Nanobody design against thiosulfate sulfurtransferase GlpE

The starting design is a nanobody (VHH) modelled against helices and neighbouring loops of the thiosulfate sulfurtransferase GlpE from Bacillota. All structures and outcomes here come from computational prediction, with no measurement of binding.

Starting design: QWQLVESGGGLVQAGGSLRLSCTASGFTFKLLPMGWYRQTAGNEREWVAFIYGDGNIQYADSVEGRFTISRDNAKNTVYLQMNSLKPEDTAVYYCAAFAPDDYEGRLRLYWGQGTPVTVSS

Target: MKNTNVIPIQKIPSMLENDYQFVDLRDPYEYKKIHLTKFTNIPYEKFNLNQYHFSKKEPLILICYSGAKSKKLADDLCQQGYDAYSIEGGFYSILHQKT

Numbering is sequential along each chain, not by an antibody scheme. The binder's CDR3 lies along a target loop, where binder Gly105 and Leu107 form backbone-to-backbone hydrogen bonds, both with target His35 and Leu107 also with Thr37. Binder Phe98 and Leu109 cover target Pro13 and Leu16, while framework Trp111 meets target Pro13 and Glu17. Binder Tyr37, Trp47, Phe50, Tyr52 and Gln58 surround target Gln10, and binder Pro33 and Asp54 reach target Ile94 and His96, respectively. Each trial mutates the best binder so far, called the working design, and is compared with it.

1. What does p.Gly53Arg do in CDR2, where the glycine only grazes target Ile94 and His96? It is predicted to be about neutral, and the working design stays the same. The arginine merely brushes target Ile94 and Leu95, which probably adds little. Elsewhere, binder Glu44 gains a hydrogen bond to target Tyr20, while binder Pro33 loses its packing against target Ile94.

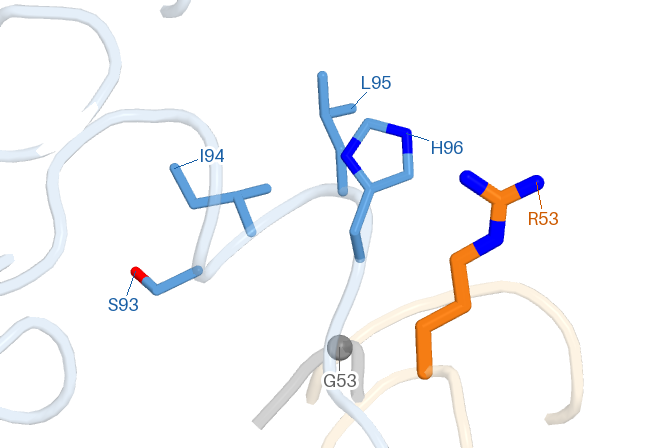
The site of p.Gly53Arg, with the old residue in gray, the new side chain in orange and target Ser93 to His96 in blue. Throughout, dashed lines are the polar contacts of just the one model drawn; the description keeps to bonds found in a majority of the models.

2. Binder Leu31 has no stable contact, Phe50 rests on target Gln10, Leu107 lies against target Ile34 and Leu36, and Leu109 covers target Pro13 and Leu16. How does p.Leu31Ile/p.Phe50Met/p.Leu107Asp/p.Leu109Phe fare? The variant is a far poorer predicted binder and cannot be placed reliably on the target. Putting a charged aspartate against hydrophobic side chains is a plausible cause, though the combination does not isolate it.

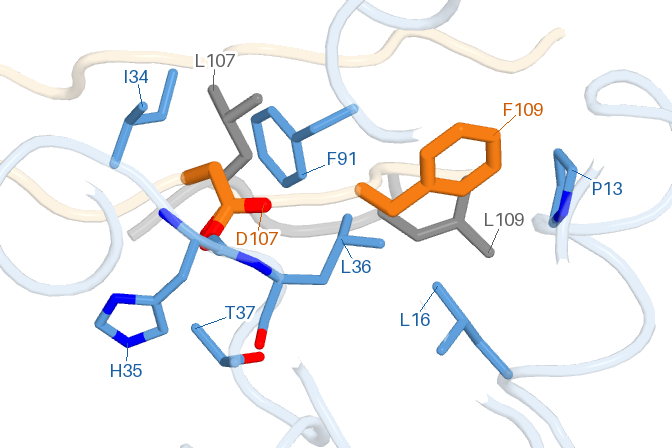
Mutations p.Leu107Asp/p.Leu109Phe near target Pro13, Leu16, Ile34 and Leu36.

3. What follows from p.Leu32Ile/p.Ile57Thr/p.Pro100Lys/p.Gly105Ser, when only Gly105 among these has a lasting contact, its backbone bond to target His35? The set is predicted to be beneficial and enters the working design. In CDR3, Lys100 now leans on target Ile34, and Ser105 keeps the backbone bond while touching target Lys33. Binder Phe98 also reaches target Ile12. Fuller coverage of the target loop may explain the gain, but no single mutation can be credited.

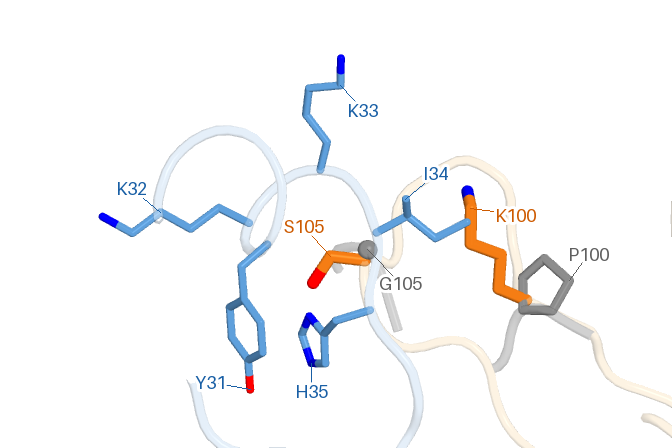
Mutations p.Pro100Lys/p.Gly105Ser beside target Lys33, Ile34 and His35.

4. Binder Asn56 makes no consistent contact, while Ser105 meets target Lys33 and the His35 backbone. What is the effect of p.Asn56Tyr/p.Ser105Asp? The pair is predicted to be strongly deleterious, leaving no dependable model of the complex. An aspartate near a target lysine might look attractive, but its charge could be costly to strip of water beside the paired backbones. The tyrosine may also contribute.

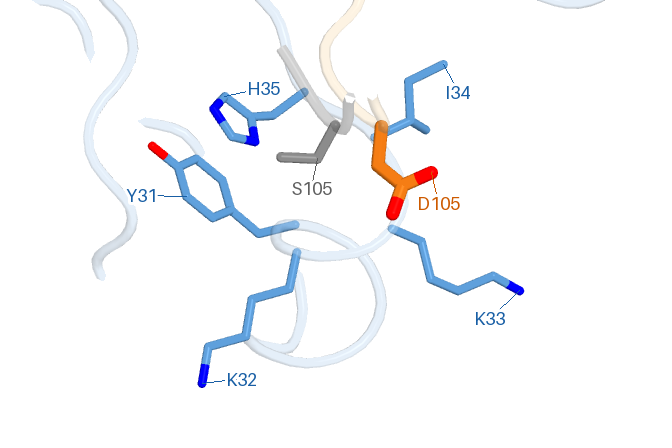
Mutation p.Ser105Asp with target Tyr31 to His35.

5. How does the design respond to p.Tyr52Pro/p.Phe98Leu, given that Tyr52 now touches target Ile9 and Gln97, and Phe98 spans target Ile12, Pro13, Leu16 and Leu36? The result is a better predicted binder, and both mutations are carried forward. Binder Pro52 hardly reaches target Gln97, and Leu98 retains only target Leu36. These sparser contacts do not explain the improvement, although proline might steady CDR2 by restricting its backbone.

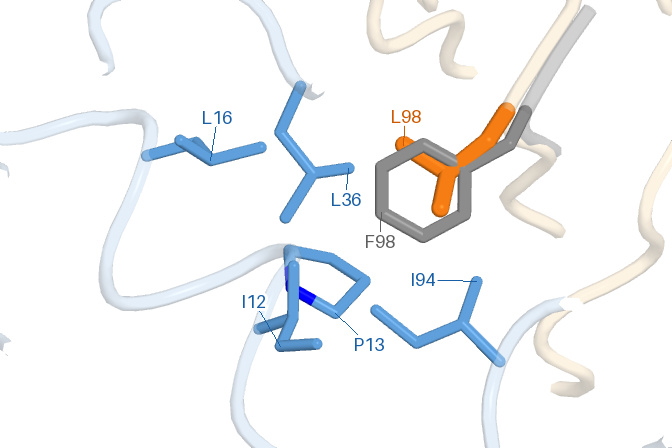
Mutation p.Phe98Leu among target Ile12, Pro13, Leu16 and Leu36.

6. Binder Phe50 contacts target Ile9, Gln10 and Gln97, Leu98 meets target Leu36, Ser105 bonds to target His35, and Arg108 skims target Thr37. What comes of p.Phe50Asn/p.Leu98Lys/p.Ser105Thr/p.Arg108Val? Together they are predicted to be severely deleterious, and no trustworthy placement emerges. Exchanging hydrophobic interface residues for a polar asparagine and a charged lysine is a likely cost, but the individual effects are unresolved.

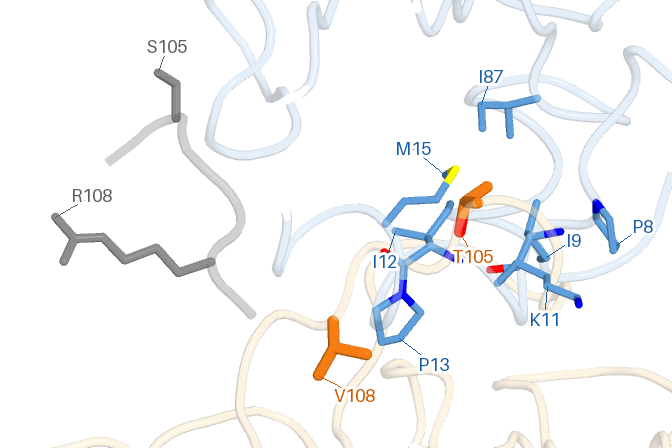
Mutations p.Ser105Thr/p.Arg108Val, with the variant laid onto the earlier design's pose and target Ile9, Ile12 and Pro13 among the residues drawn.

7. What happens with p.Leu98Met/p.Lys100Val, at CDR3 positions that touch target Leu36 and Ile34, respectively? This gives a much poorer predicted binder. Val100 still meets target Ile34, but Met98 contacts target Ile12 instead of Leu36. Binder Ile32, Ala96 and Arg106 also lose their respective packing against target Ile94, Pro13 and His35. The spread of losses suggests that hydrophobic replacements still need the right shape to seat the binder.

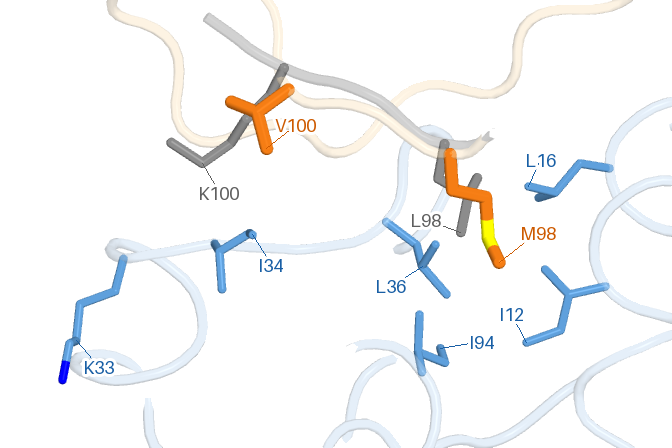
Mutations p.Leu98Met/p.Lys100Val near target Ile12, Ile34 and Leu36.

8. Binder Lys30 rests against target Ile34, Pro52 and Gly53 lightly touch target Gln97, and Gln58 hydrogen-bonds to target Gln10. Where does p.Lys30Arg/p.Pro52Trp/p.Gly53Asn/p.Gln58Asp lead? It is predicted to be highly deleterious, with the binder's position left uncertain. The shorter aspartate may fail to reach target Gln10, and tryptophan may reshape CDR2, but neither idea can be checked here.

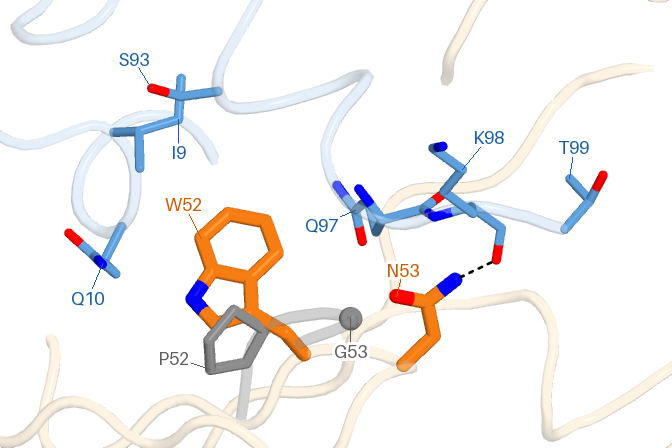
Mutations p.Pro52Trp/p.Gly53Asn with target Ile9, Gln10 and Gln97 to Thr99.

9. How does p.Ile51Asp/p.Pro52Lys/p.Lys100Trp/p.Leu107Asn compare, when Ile51 and Pro52 just brush target Gln97, Lys100 touches target Ile34, and Leu107 packs and bonds along target Ile34 to Thr37? It makes a far poorer predicted binder with no convincing docking arrangement. As in trial 2, a polar residue replaces Leu107, which fits a need for hydrophobic packing there without proving it.

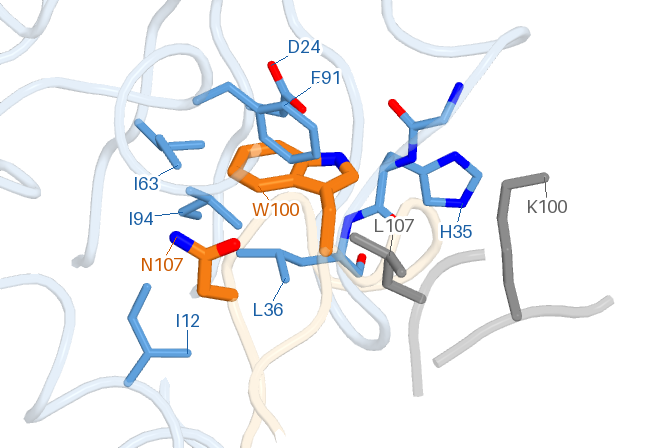
Mutations p.Lys100Trp/p.Leu107Asn, with the variant superposed on the earlier design's pose, shown with target Ile34, His35 and Leu36.

10. Binder Ser105 holds target His35 through its backbone. What does p.Ser105Phe do alone? The mutation is predicted to be strongly deleterious. The binder shifts, and Phe105 loses the bond and ends up grazing target Gln10. Binder Ile32 leaves target Ile94, and binder Met34 and Ala96 leave target Pro13. A bulky ring probably cannot be accommodated while the backbones stay paired.

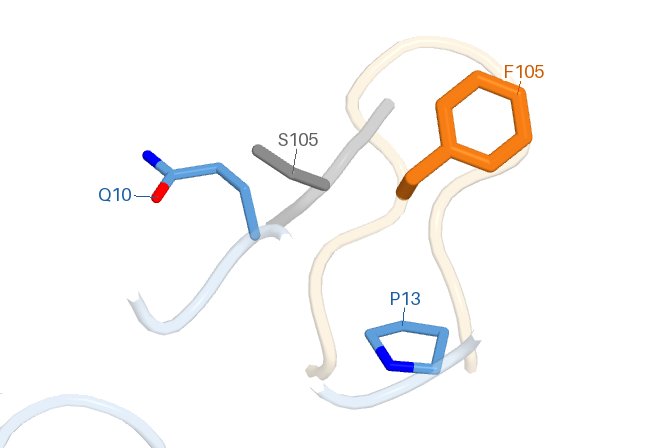
Mutation p.Ser105Phe, with the old binder laid onto the new pose, near target Gln10 and Pro13.

11. And what of p.Ser105Met, which puts a flexible, unbranched side chain at that same backbone link to target His35? This too is a much poorer predicted binder, and its orientation cannot be assigned with confidence. Since glycine and serine both support the bond, the position appears to need a small residue, even though the bond itself uses no side-chain atoms.

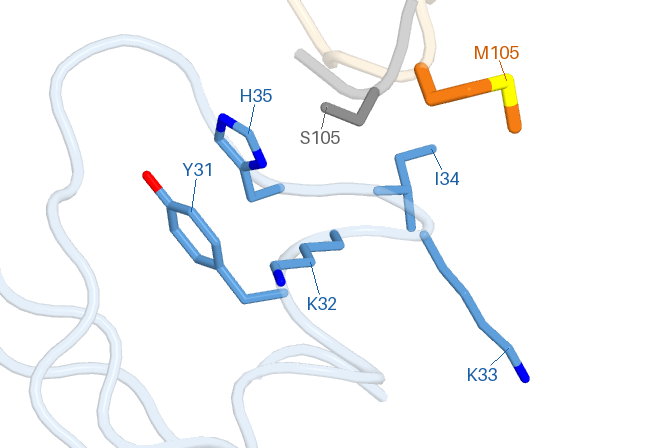
Mutation p.Ser105Met beside target Tyr31 to His35.

12. Binder Pro52 skims target Gln97, Leu98 touches target Leu36, Leu107 packs against target Ile34 and Leu36, and Leu109 covers target Pro13 and Leu16. What results from p.Pro52Ser/p.Leu98Ile/p.Leu107Met/p.Leu109Phe? The combination is predicted to be severely deleterious, and the binder moves. Met107 keeps the backbone bonds and target Ile34 but trades target Leu36 for Phe91 and Ile94. Phe109 adds target Ile12, while Ser52 and Ile98 make only faint contacts. Binder Ile32, Met34 and Phe50 lose packing, suggesting that the reshaped hydrophobic patch fits at the expense of CDR1 and CDR2.

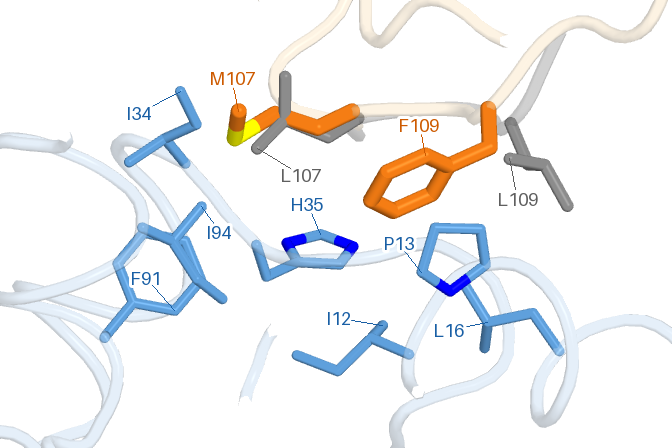
Mutations p.Leu107Met/p.Leu109Phe among target Ile12, Leu16, Ile34, Phe91 and Ile94.

13. Binder Gly53 now lies just within reach of target Gln97. What does p.Gly53Arg do in this setting? It is predicted to be beneficial and joins the working design. Arg53 forms a backbone-to-backbone hydrogen bond with target Gln97, so the gain may owe more to loop conformation than to charge. The same mutation is about neutral in trial 1, which suggests that the mutations adopted since then position CDR2 for this bond.

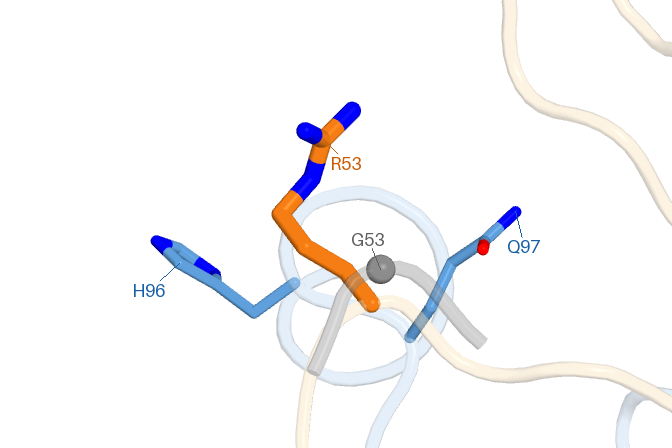
Mutation p.Gly53Arg next to target His96 and Gln97.

14. What is the outcome of p.Pro33Leu/p.Pro52Thr, now that Pro33 has a backbone hydrogen bond to target Gln97 and Pro52 sits against target Gln97 and Thr99? A far poorer predicted binder results, in a displaced pose. Leu33 scarcely touches target Ile9, and Thr52 has no stable partner. Binder Asp54 gains contact with target Gln97, but binder Arg53 and Arg45 lose their bonds to target Gln97 and Ser14, respectively. One or both prolines probably help hold the loops in shape.

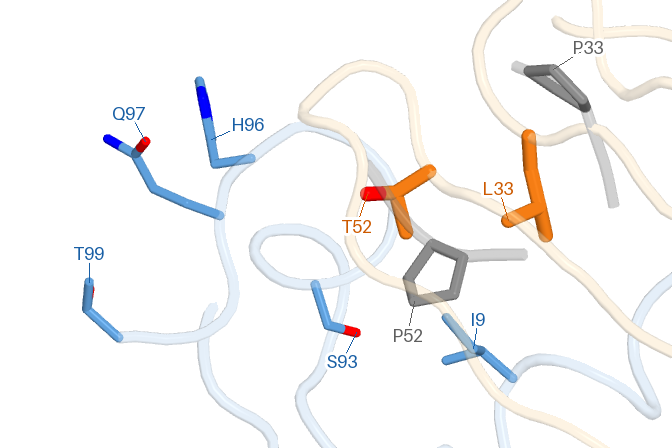
Mutations p.Pro33Leu/p.Pro52Thr near target Ile9, Gln97 and Thr99.

15. Binder Pro33 and Pro52 both engage target Gln97, Arg106 lies on target His35 and Thr37, and Leu109 on target Pro13 and Leu16. How does p.Pro33Ala/p.Pro52Phe/p.Arg106Glu/p.Leu109His perform? It is predicted to be highly deleterious. Glu106 gains a hydrogen bond to target Thr37 and Phe52 still touches target Gln97, but Ala33 disengages and His109 keeps only target Pro13. Binder Arg53 loses its backbone bond, and Leu98 parts from target Leu36. These losses seem to outweigh the new bond.

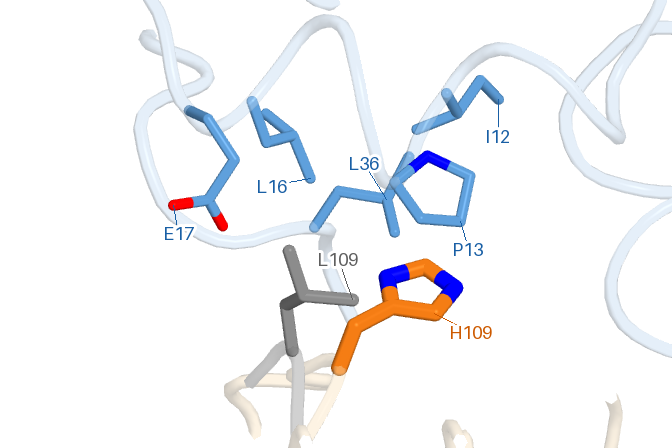
Mutation p.Leu109His with target Pro13, Leu16 and Leu36.

16. What does p.Arg53Leu/p.Gln58Ser/p.Arg106Glu/p.Leu109Phe bring, where Arg53 bonds to target Gln97, Gln58 to target Gln10, Arg106 touches target His35 and Thr37, and Leu109 covers target Pro13 and Leu16? The variant is a much poorer predicted binder. Leu53 and Ser58 lose those hydrogen bonds, although Glu106 bonds to target Thr37 and Phe109 adds target Ile12. Binder Ile32, Met34 and Ala96 lose packing. Both a loosened CDR2 and the larger residue at 109 may contribute.

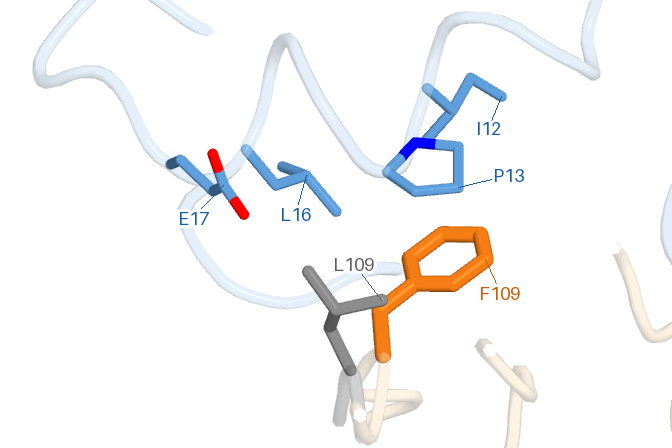
Mutation p.Leu109Phe beside target Ile12, Pro13, Leu16 and Glu17.

17. Binder Pro52 rests against target Gln97 and Thr99. What is the effect of p.Pro52Trp by itself? It is predicted to be strongly deleterious. Trp52 keeps both partners and adds target Ile9, while framework Arg45 loses its backbone hydrogen bond to target Ser14. The local contacts do not explain so large a drop, which may reflect lost proline rigidity or a subtle change in how the framework sits.

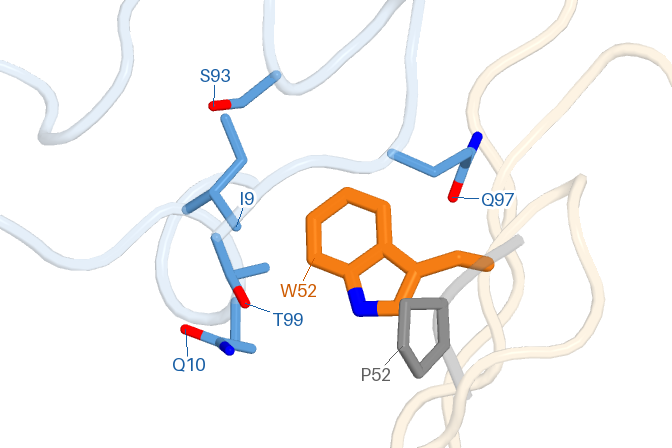
Mutation p.Pro52Trp among target Ile9, Gln10, Gln97 and Thr99.

18. How does p.Leu109Phe fare alone, replacing the leucine over target Pro13 and Leu16? It yields a far poorer predicted binder. The ring retains those contacts and reaches target Ile12, and binder Arg108 gains target Thr37. However, binder Ile32, Arg45 and Ala96 lose their respective contacts with target Ile94, Ser14 and Pro13. The extra bulk may act as a wedge, and could also contribute in trials 2, 12 and 16.

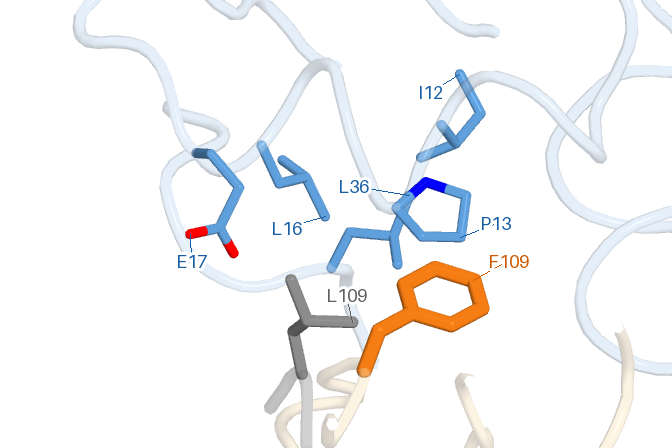
Mutation p.Leu109Phe with target Ile12, Pro13, Leu16 and Leu36.

The best design overall is the working design from trial 13, a far better predicted binder than the start, with a confidently modelled interface. It carries p.Leu32Ile/p.Tyr52Pro/p.Gly53Arg/p.Ile57Thr/p.Phe98Leu/p.Pro100Lys/p.Gly105Ser.

Final design: QWQLVESGGGLVQAGGSLRLSCTASGFTFKLIPMGWYRQTAGNEREWVAFIPRDGNTQYADSVEGRFTISRDNAKNTVYLQMNSLKPEDTAVYYCAALAKDDYESRLRLYWGQGTPVTVSS

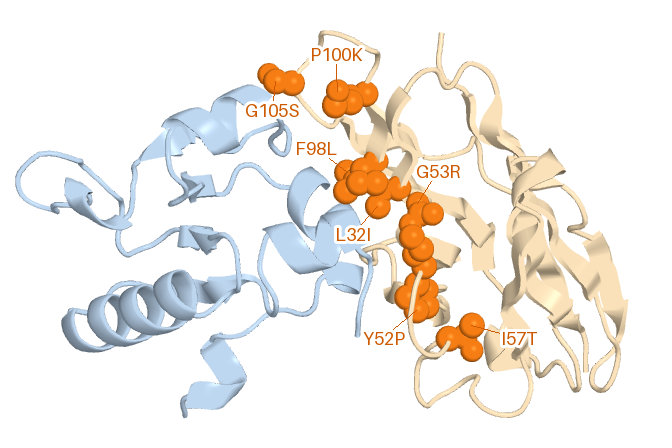
The whole final complex, with the target pale blue, the binder pale orange and the side chains that differ from the start as orange spheres.

The predictions favor a binder whose CDR3 pairs with the backbone of target His35 and Thr37, using a small residue such as serine at binder position 105. Leucines at binder positions 98, 107 and 109 suit the hydrophobic surface formed by target Pro13, Leu16, Ile34 and Leu36, with binder Lys100 also against target Ile34. Aromatic binder residues Tyr37, Trp47, Phe50 and Trp111, together with the hydrogen-bonding Gln58, hold the target helix bearing Gln10, Pro13 and Glu17. Near target Gln97, the favored binder arrangement is Pro33, Pro52 and Arg53, which appears to depend on backbone shape.

The predictions disfavor bulky residues at binder position 105, phenylalanine at 109 and tryptophan at 52, each shown by single mutations. Polar or charged residues at 98 and 107 and replacement of Pro33 also look unfavorable, though they are tested only in combinations. Across this surface, keeping the whole binder seated appears to matter more than adding a local contact with a larger side chain.